Target, a bacterial DUF4375 domain-containing protein: MNFFLFLFLFQDNNSIDKIDVREMYQEATSNEKACVVLYELLKNDSTIDLFSSKSAFYGGALSLMANYSKNPLKKLMYTKQADQVLDQSVNMDPKNFDARTLRILFNSKVPSVFSNKSELKEDLYVFNQLNKSLSKTSIYNEWIISIINEVQTNPAP

Starting design, a 63-residue minibinder: MSEETREALLEFVLSLFGDGDDPVYSKEALRESIAEFREEEEDDEDFETMKEFLELLEEVLDE

Predicted starting complex, target first:
């Protein structure tokens, strides 16, 4: 009875968790209910602080929660939380593709007075180095790379 | 209140309206948003991280 489940759980390590979270994040960018589901899942994940990619997607979910919130104090709370979590995700693994790309999006979308332009410059540099090593990329990676490339063609002053 | 706290409140106000395309958020609307936030989030652990900021913001709004 549990042998198939046991094998699935054994195969269901970091890479499968990353894939599921990436697809949930992509959905959450256009679906508020999906965003709430992702946010609650990651908020209650006891391993969130052990994996740079999970922390990065939690920061991404917090950024989206800020976008969807109508109350300005909720927007501020979620924005502050996203900033902290994204910084933590990059500090855990400075070469993590998810951490760097999601922090680029955060610093590109917040009002200019909140944007860390030094972080944005560093993150873009690392992202470009990581992007050079990709020979083929997933649908998710193509999607987030296209957004980041748009930011690079319209740099802040 | 310190200058750092006043600057944070200014940056918060600016963030309510994006990069200056919209009118300034009224004090009355901001008071209502604070009350709603307290009612909804008062029991949340994350509320404690916002509590000191909210108290300072309320003080500024009462001037």
């Amino acid at each position: 009875m549990n042998f198939f489940l046991f094998l699935f759980l054994f195969q269901d390590n970091n890479s499968i968790d990353k894939i599921d979270v990436r697809e949930m994040y992509q959905e959450a960018t256009s679906n508020e209910k999906a965003c709430v589901v992702l946010y609650e899942l990651l908020k209650n994940d006891s391993t969130i602080d052990l994996f740079s990619s999970k922390s990065a997607f939690y920061g991404g979910a917090l950024s989206l929660m800020a976008n969807y919130s109508k109350n300005p104090l909720k927007k501020l709370m979620y924005t502050k939380q996203a900033d902290q979590v994204l910084d933590q995700s990059v500090n855990m693994d400075p070469k993590n593709f998810d951490a760097r790309t999601l922090r680029i999006l955060f610093n590109s979308k917040v009002p200019s007075v909140f944007s860390n332009k030094s972080e944005l410059k560093e993150d873009l540099y690392v992202f470009n180095q990581l992007n050079k090593s990709l020979s083929k990329t997933s649908i998710y990676n193509e999607w987030i790379i296209s957004i980041i490339n748009e930011v690079q063609t319209n740099p802040a002053p | 209140m310190s200058e750092e706290t006043r600057e944070a409140l200014l940056e918060f106000v600016l963030s309510l309206f994006g990069d200056g395309d919209d009118p300034v958020y009224s004090k009355e609307a901001l008071r209502e948003s604070i009350a709603e936030f307290r009612e909804e989030e008062e029991d949340d652990e994350d509320f404690e991280t916002m509590k000191e900021f909210l108290e300072l913001l309320e003080e500024v709004l009462d001037e």

The site centers on a helical stretch of the target running from P72 to Q81, with N71 in the loop just before it. Here the target mixes hydrophobic side chains (P72, L73, L76, M77) with polar ones (N71, K74, Q81), and all three binder helices reach it. Every structure and binding change below is a computational prediction, not an experimental observation. Swaps are always in the binder, and the starting design is the first lead.

## Variant 1: L14M

L14, in helix 1, has no lasting contact with the target. With methionine there, predicted affinity is essentially unchanged. M14 doesn't engage the target either, which probably explains why exchanging these similar hydrophobic residues matters so little. The lead keeps leucine.

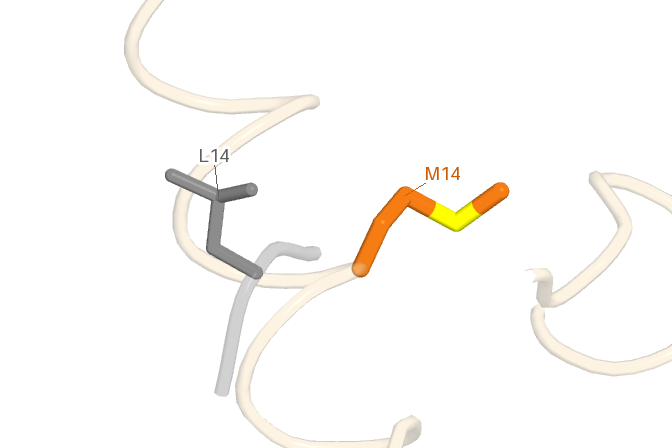
L14M, with the old binder laid onto the new pose and no target residue near enough to draw; close-ups show old side chains in gray, new ones in orange and target residues in blue. In every panel, a dashed line is a polar contact in that particular model; the text follows the consensus of the predictions, so the two can differ.

## Variant 2: L57I

L57, in helix 3, only grazes the target's L73. Predicted affinity is lower with isoleucine, and the model can no longer place the binder reliably. So light a contact hardly explains that, though isoleucine branches closer to the backbone and may fit the helix bundle less well. L57 stays.

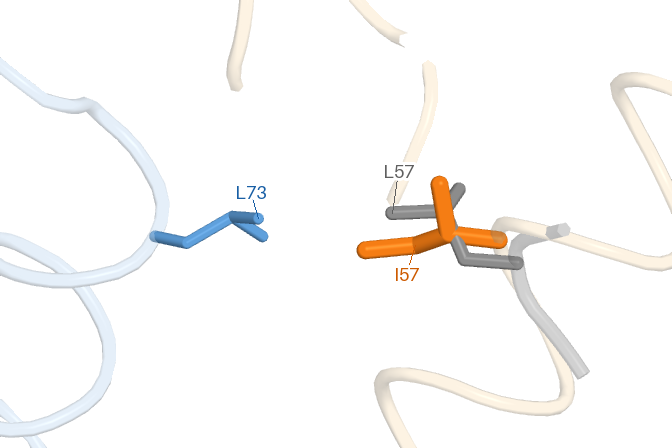
L57I beside the target's L73.

## Variant 3: S33P

S33, in helix 2, rests against the target's P72 and hydrogen-bonds to N71 through its backbone. Proline leaves predicted affinity about where it was. Both interactions survive, and the binder's F17 now meets the target's K75. The serine hydroxyl seems dispensable, but the swap isn't adopted.

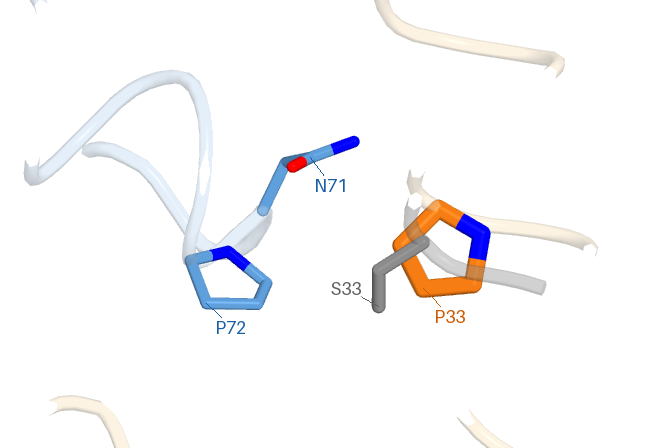
S33P with the target's N71 and P72.

## Variant 4: D19E

D19 is a loop residue with no consistent target contact. The swap makes no real difference to predicted affinity. E19 keeps the charge and still finds no partner. The binder's F17 again reaches the target's K75, with no apparent benefit, and the starting design remains the current lead.

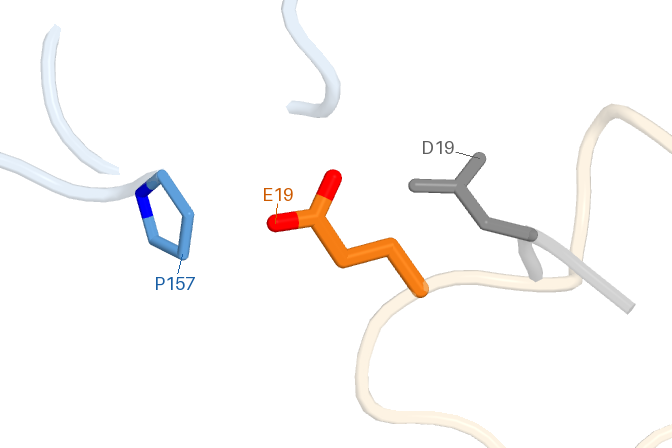
D19E near the target's P157, with the old binder laid onto the new pose.

## Variant 5: F12Y/I34L/E41Q

F12 in helix 1 lies against the target's L76. In helix 2, I34 contacts the target's L73 and E41 just brushes K74. Together, the swaps give lower predicted affinity and an uncertain binding mode. A new hydroxyl or a reshaped side chain could disturb the hydrophobic contacts, but no swap can be singled out. None is kept.

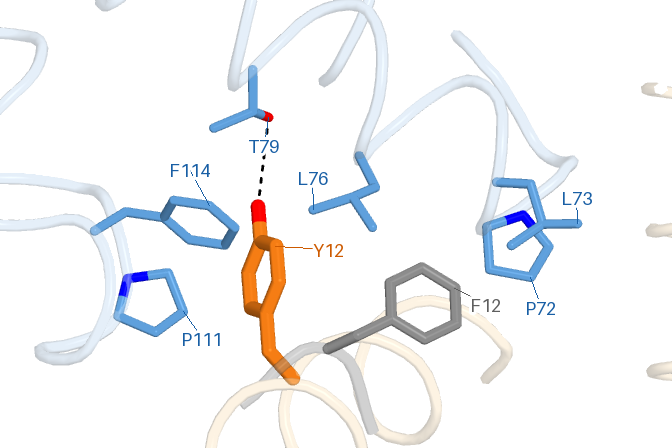
F12Y amid the target's P72, L73, L76, T79, P111 and F114.

## Variant 6: E40R

E40, in helix 2, forms a salt bridge with the target's K74. With arginine, predicted affinity is lower, and no dependable complex emerges. The likely cause is electrostatic, since an attractive pair becomes two neighboring positive charges. The lead keeps E40.

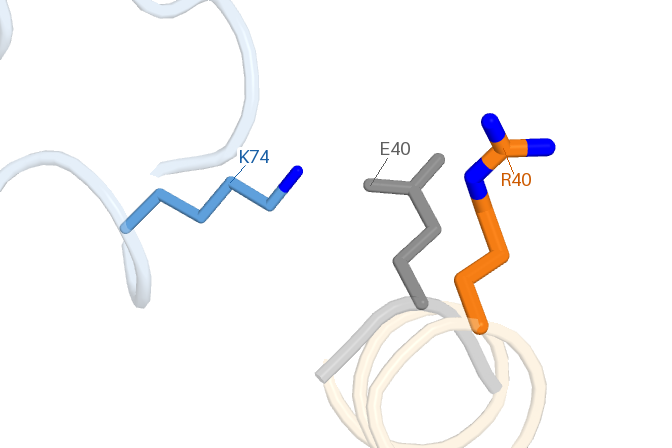
E40R and the target's K74.

## Variant 7: M50D

M50, in helix 3, nestles against the target's L76 and M77. The aspartate variant has lower predicted affinity, and its placement is uncertain. A short, charged side chain presumably covers less of this greasy surface and is costly to remove from water. Methionine stays.

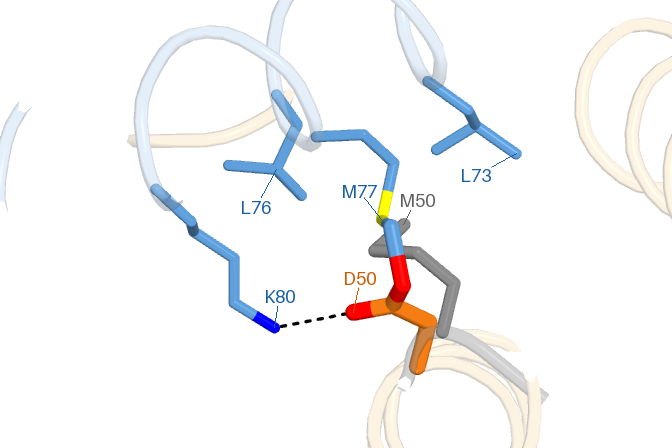
M50D facing the target's L73, L76, M77 and K80.

## Variant 8: E11Y/F12M/F37D

In helix 1, E11 has no regular partner and F12 touches the target's L76. F37, in helix 2, spans the target's L73, K74 and M77. Predicted affinity comes out lower, without a trustworthy pose, so the set is dropped. Putting a charge where a ring covered hydrophobic surface makes F37D a plausible culprit, although the other swaps may contribute.

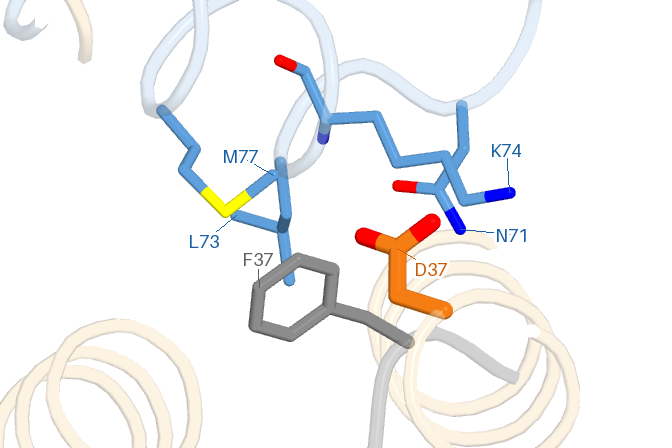
F37D with the target's N71, L73, K74 and M77, the variant laid onto the earlier design's pose.

## Variant 9: E41F

E41, in helix 2, makes only glancing contact with the target's K74. With phenylalanine, predicted affinity is much higher. The ring settles against the target's K74 and M77, apparently extending the hydrophobic patch next to the binder's F37. Lysine is charged only at its tip, and its hydrocarbon stem can be a good partner for a ring. This variant becomes the current lead.

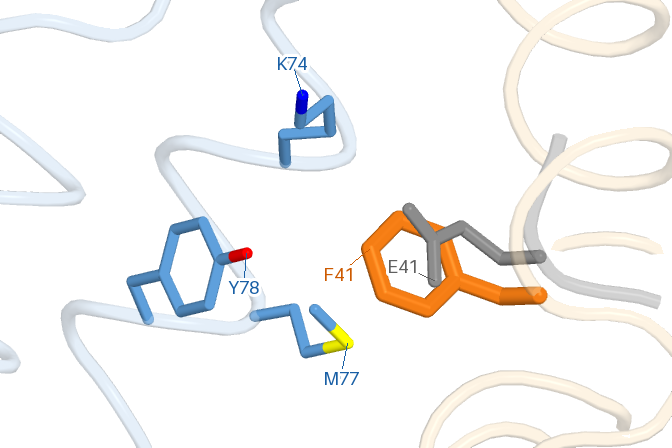
E41F with the target's K74, M77 and Y78.

## Variant 10: L9E

L9, in helix 1, holds no stable contact with the target. Glutamate raises predicted affinity above that of the current lead. E9 lies along the target's L76, K80 and F114 and forms a salt bridge with K80. Elsewhere, the binder's T49 gains contact with the target's M77 and K80, while its Y25 leaves P72. The charge pair probably helps anchor this edge of the interface. L9E joins E41F in the lead.

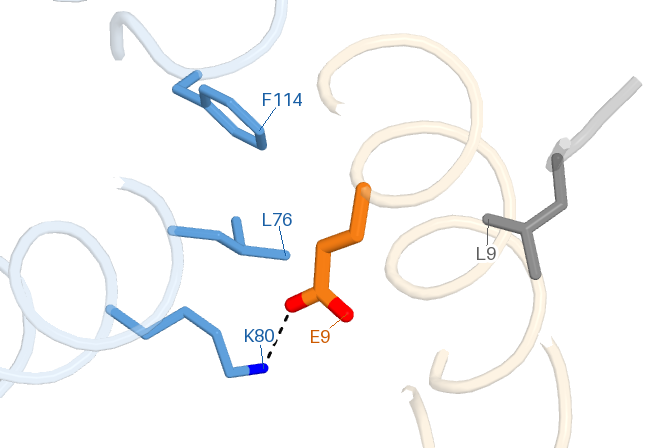
L9E with the target's L76, K80 and F114, the old binder laid onto the new pose.

## Variant 11: F41W

In the current lead, F41 covers the target's K74 and M77. Predicted affinity is much lower with tryptophan. W41 touches the target's M77 and Y78 but gives up K74. The binder's D46 and T49 both lose the target's M77, and T49 also loses K80. The larger ring system may be nudging helix 3 out of position. F41 stays.

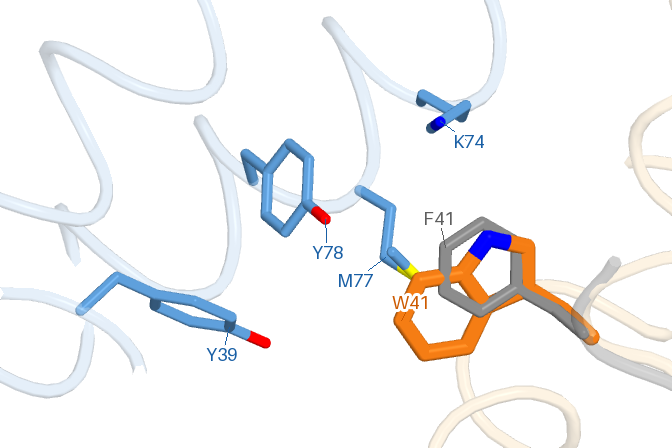
F41W among the target's Y39, K74, M77 and Y78.

## Variant 12: E9Y

E9 contacts the target's L76, K80 and F114, pairing its charge with K80. Tyrosine gives lower predicted affinity. It reaches the same residues, but the salt bridge is gone, as are the binder's T49 contacts with the target's M77 and K80. This suggests that charge matters more here than surface coverage, and the lead retains E9.

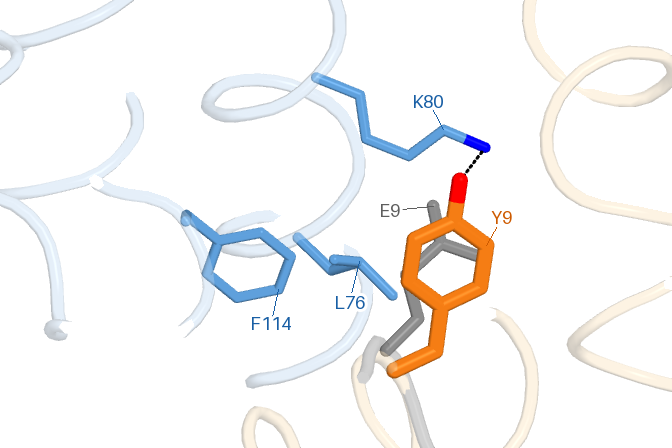
E9Y with the target's L76, K80 and F114.

## Variant 13: F37W

F37 sits in helix 2 against the target's L73, K74 and M77. Going to tryptophan makes predicted affinity far lower, and the model cannot settle on a binding mode. The residue is still aromatic, so the trouble may be too much bulk for a snug space. The swap is discarded.

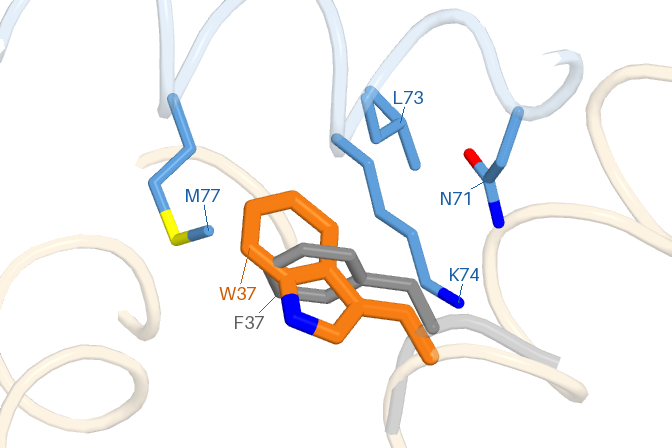
F37W with the target's N71, L73, K74 and M77.

## Variant 14: F41Y

The ring of F41 rests on the target's K74 and M77. Adding a hydroxyl results in lower predicted affinity. Y41 keeps those contacts and even hydrogen-bonds to the target's Y78, but the binder's D46 loses M77, as it does with tryptophan. Perhaps anything larger than phenylalanine shifts the neighboring packing. A new hydrogen bond need not pay for itself, and F41 remains.

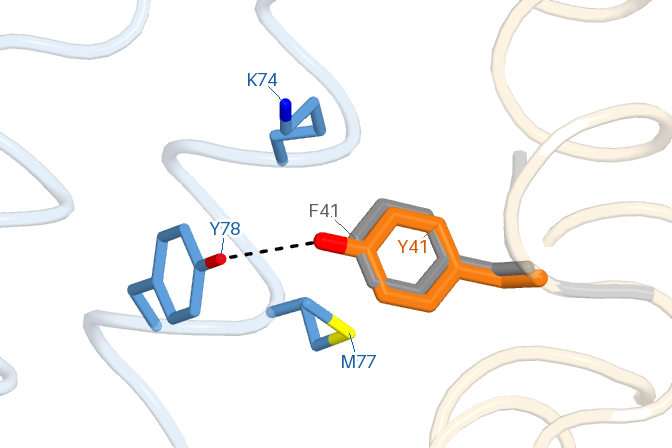
F41Y with the target's K74, M77 and Y78.

## Variant 15: F37I

F37 bridges the target's L73, K74 and M77. With isoleucine, predicted affinity is far lower and the docking is unreliable. Hydrophobicity alone seems insufficient: a shorter, branched side chain probably cannot cover the same surface. Taken with the tryptophan result, this points to a need for phenylalanine's size and flat shape, which the lead keeps.

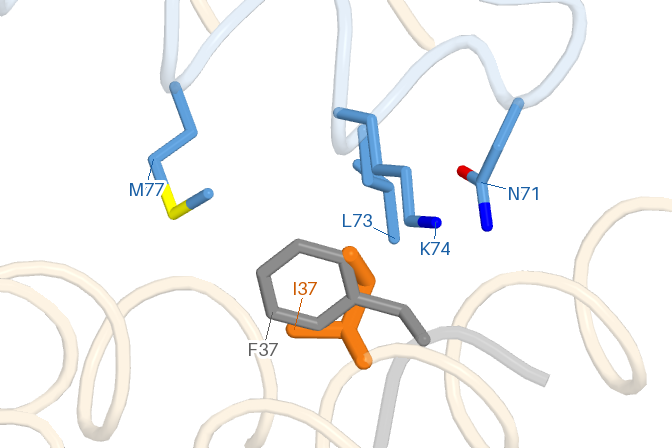
F37I with the target's N71, L73, K74 and M77.

## Variant 16: E36Y

E36, in helix 2, skims the target's N71. The tyrosine variant's predicted affinity is much lower. Y36 finds no lasting partner, the binder's A8 picks up the target's V113, and its D46 loses M77. These shifts don't explain so large a drop, though removing a negative charge near the target's K74 might contribute. E36 is retained.

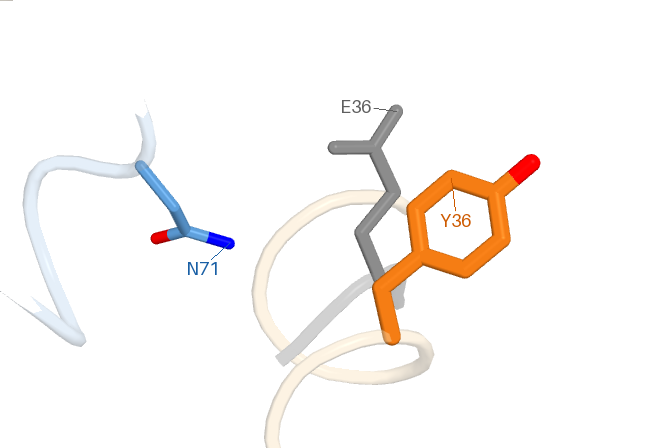
E36Y beside the target's N71.

## Variant 17: E40N

E40 supplies the salt bridge to the target's K74. Predicted affinity ends up far lower with asparagine. Shorter and neutral, N40 hardly reaches the lysine. The binder's E36 steps in, pairing with the target's K74 and hydrogen-bonding to N71, while its D46 and T49 lose M77. Along with E40R, this suggests that the acid is needed at position 40 itself. The current lead stands.

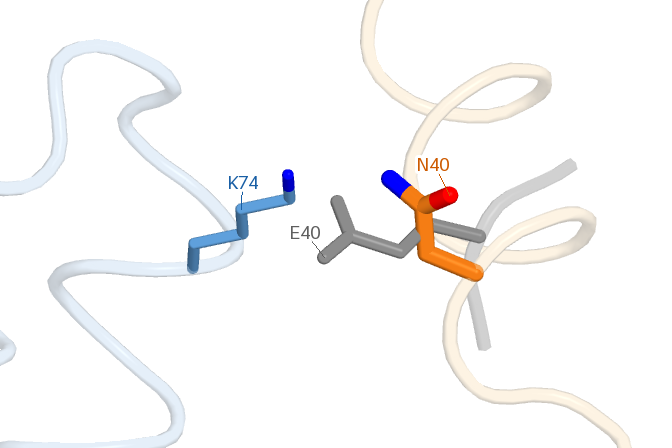
E40N and the target's K74.

## Variant 18: L16Q/S26D/S33A

L16, in helix 1, touches the target's P72, and S26, in a loop, has no persistent contact. S33, in helix 2, makes its backbone hydrogen bond to the target's N71. For this combination, predicted affinity is higher. Q16 still touches P72, D26 stays clear of the target, and A33 keeps the backbone bond, so the contacts don't explain the gain. Alanine's helix preference or the extra negative charge could help, but neither is tested alone. All three swaps enter the lead.

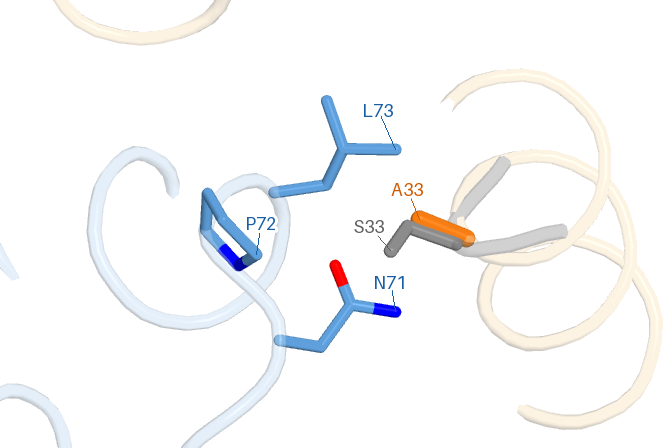
S33A with the target's N71, P72 and L73.

## Variant 19: E9F/D46S/F53I

E9 touches the target's L76, K80 and F114, with a salt bridge to K80. In helix 3 of the current lead, D46 hydrogen-bonds to the target's Y39 and Q81, pairs with K43 and touches M77, while F53 covers the target's L73 and L76.

The combined swaps yield lower predicted affinity. F9 keeps the same neighbors without the salt bridge, S46 only grazes the target's M77 and Q81, and I53 scarcely meets L76. The binder's D44 takes over the target's K43, but its T49 loses Q81. Lost charge pairing and thinner packing could both matter, and their shares can't be separated. The lead is unchanged.

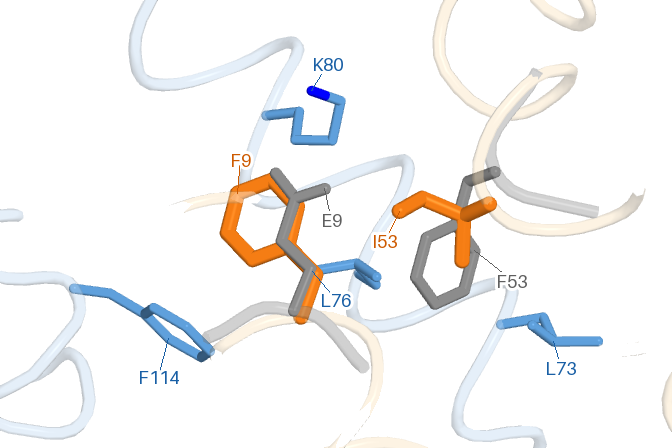
E9F and F53I with the target's L73, L76, K80 and F114.

## The final design and what the target wants

The best design overall is variant 18, carrying L9E/L16Q/S26D/S33A/E41F. Its predicted affinity is much higher than the starting design's, and its interface is modelled with confidence.

Final sequence: MSEETREAELEFVLSQFGDGDDPVYDKEALREAIAEFREEFEDDEDFETMKEFLELLEEVLDE

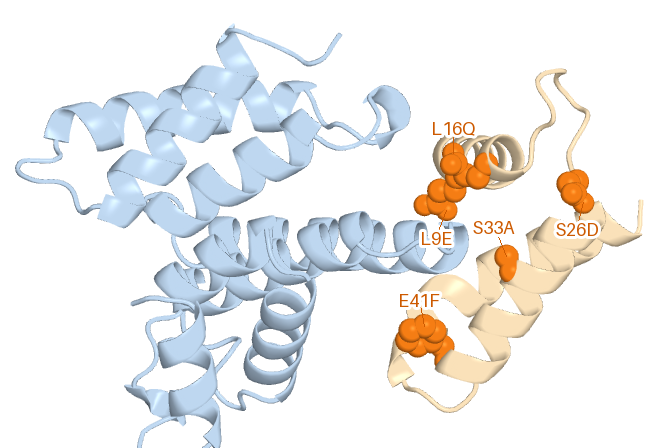
The whole final complex, with the target in pale blue, the binder in pale orange and side chains that differ from the start as orange spheres.

The predictions favor a closely fitted hydrophobic center over the target's L73, L76 and M77. Phenylalanine is preferred at binder positions 37 and 41, where the rings lie against the target's K74 and M77. Position 50 appears to need a nonpolar side chain such as methionine, and position 57 does better with leucine than isoleucine. The binder's V13, I34, F53 and L54 also gather around the target's L73, and its F12 reaches P111 and F114, though none of these is tested alone.

Around that center, the predictions favor acids facing the target's lysines: glutamate at binder position 40 for K74 and at position 9 for K80. The binder's D46 plays a similar part with the target's K43, Y39 and Q81, but is only swapped in combination. E36 is worth keeping despite its light contact. Position 33 meets the target's N71 through its backbone and accepts several small residues, while conservative swaps at 14 and 19 change little.

The changes to avoid, going by these predictions, are enlarging either phenylalanine at 37 or 41, shrinking F37, putting a charge into the hydrophobic center, and neutralizing or reversing the acids that pair with the target's lysines.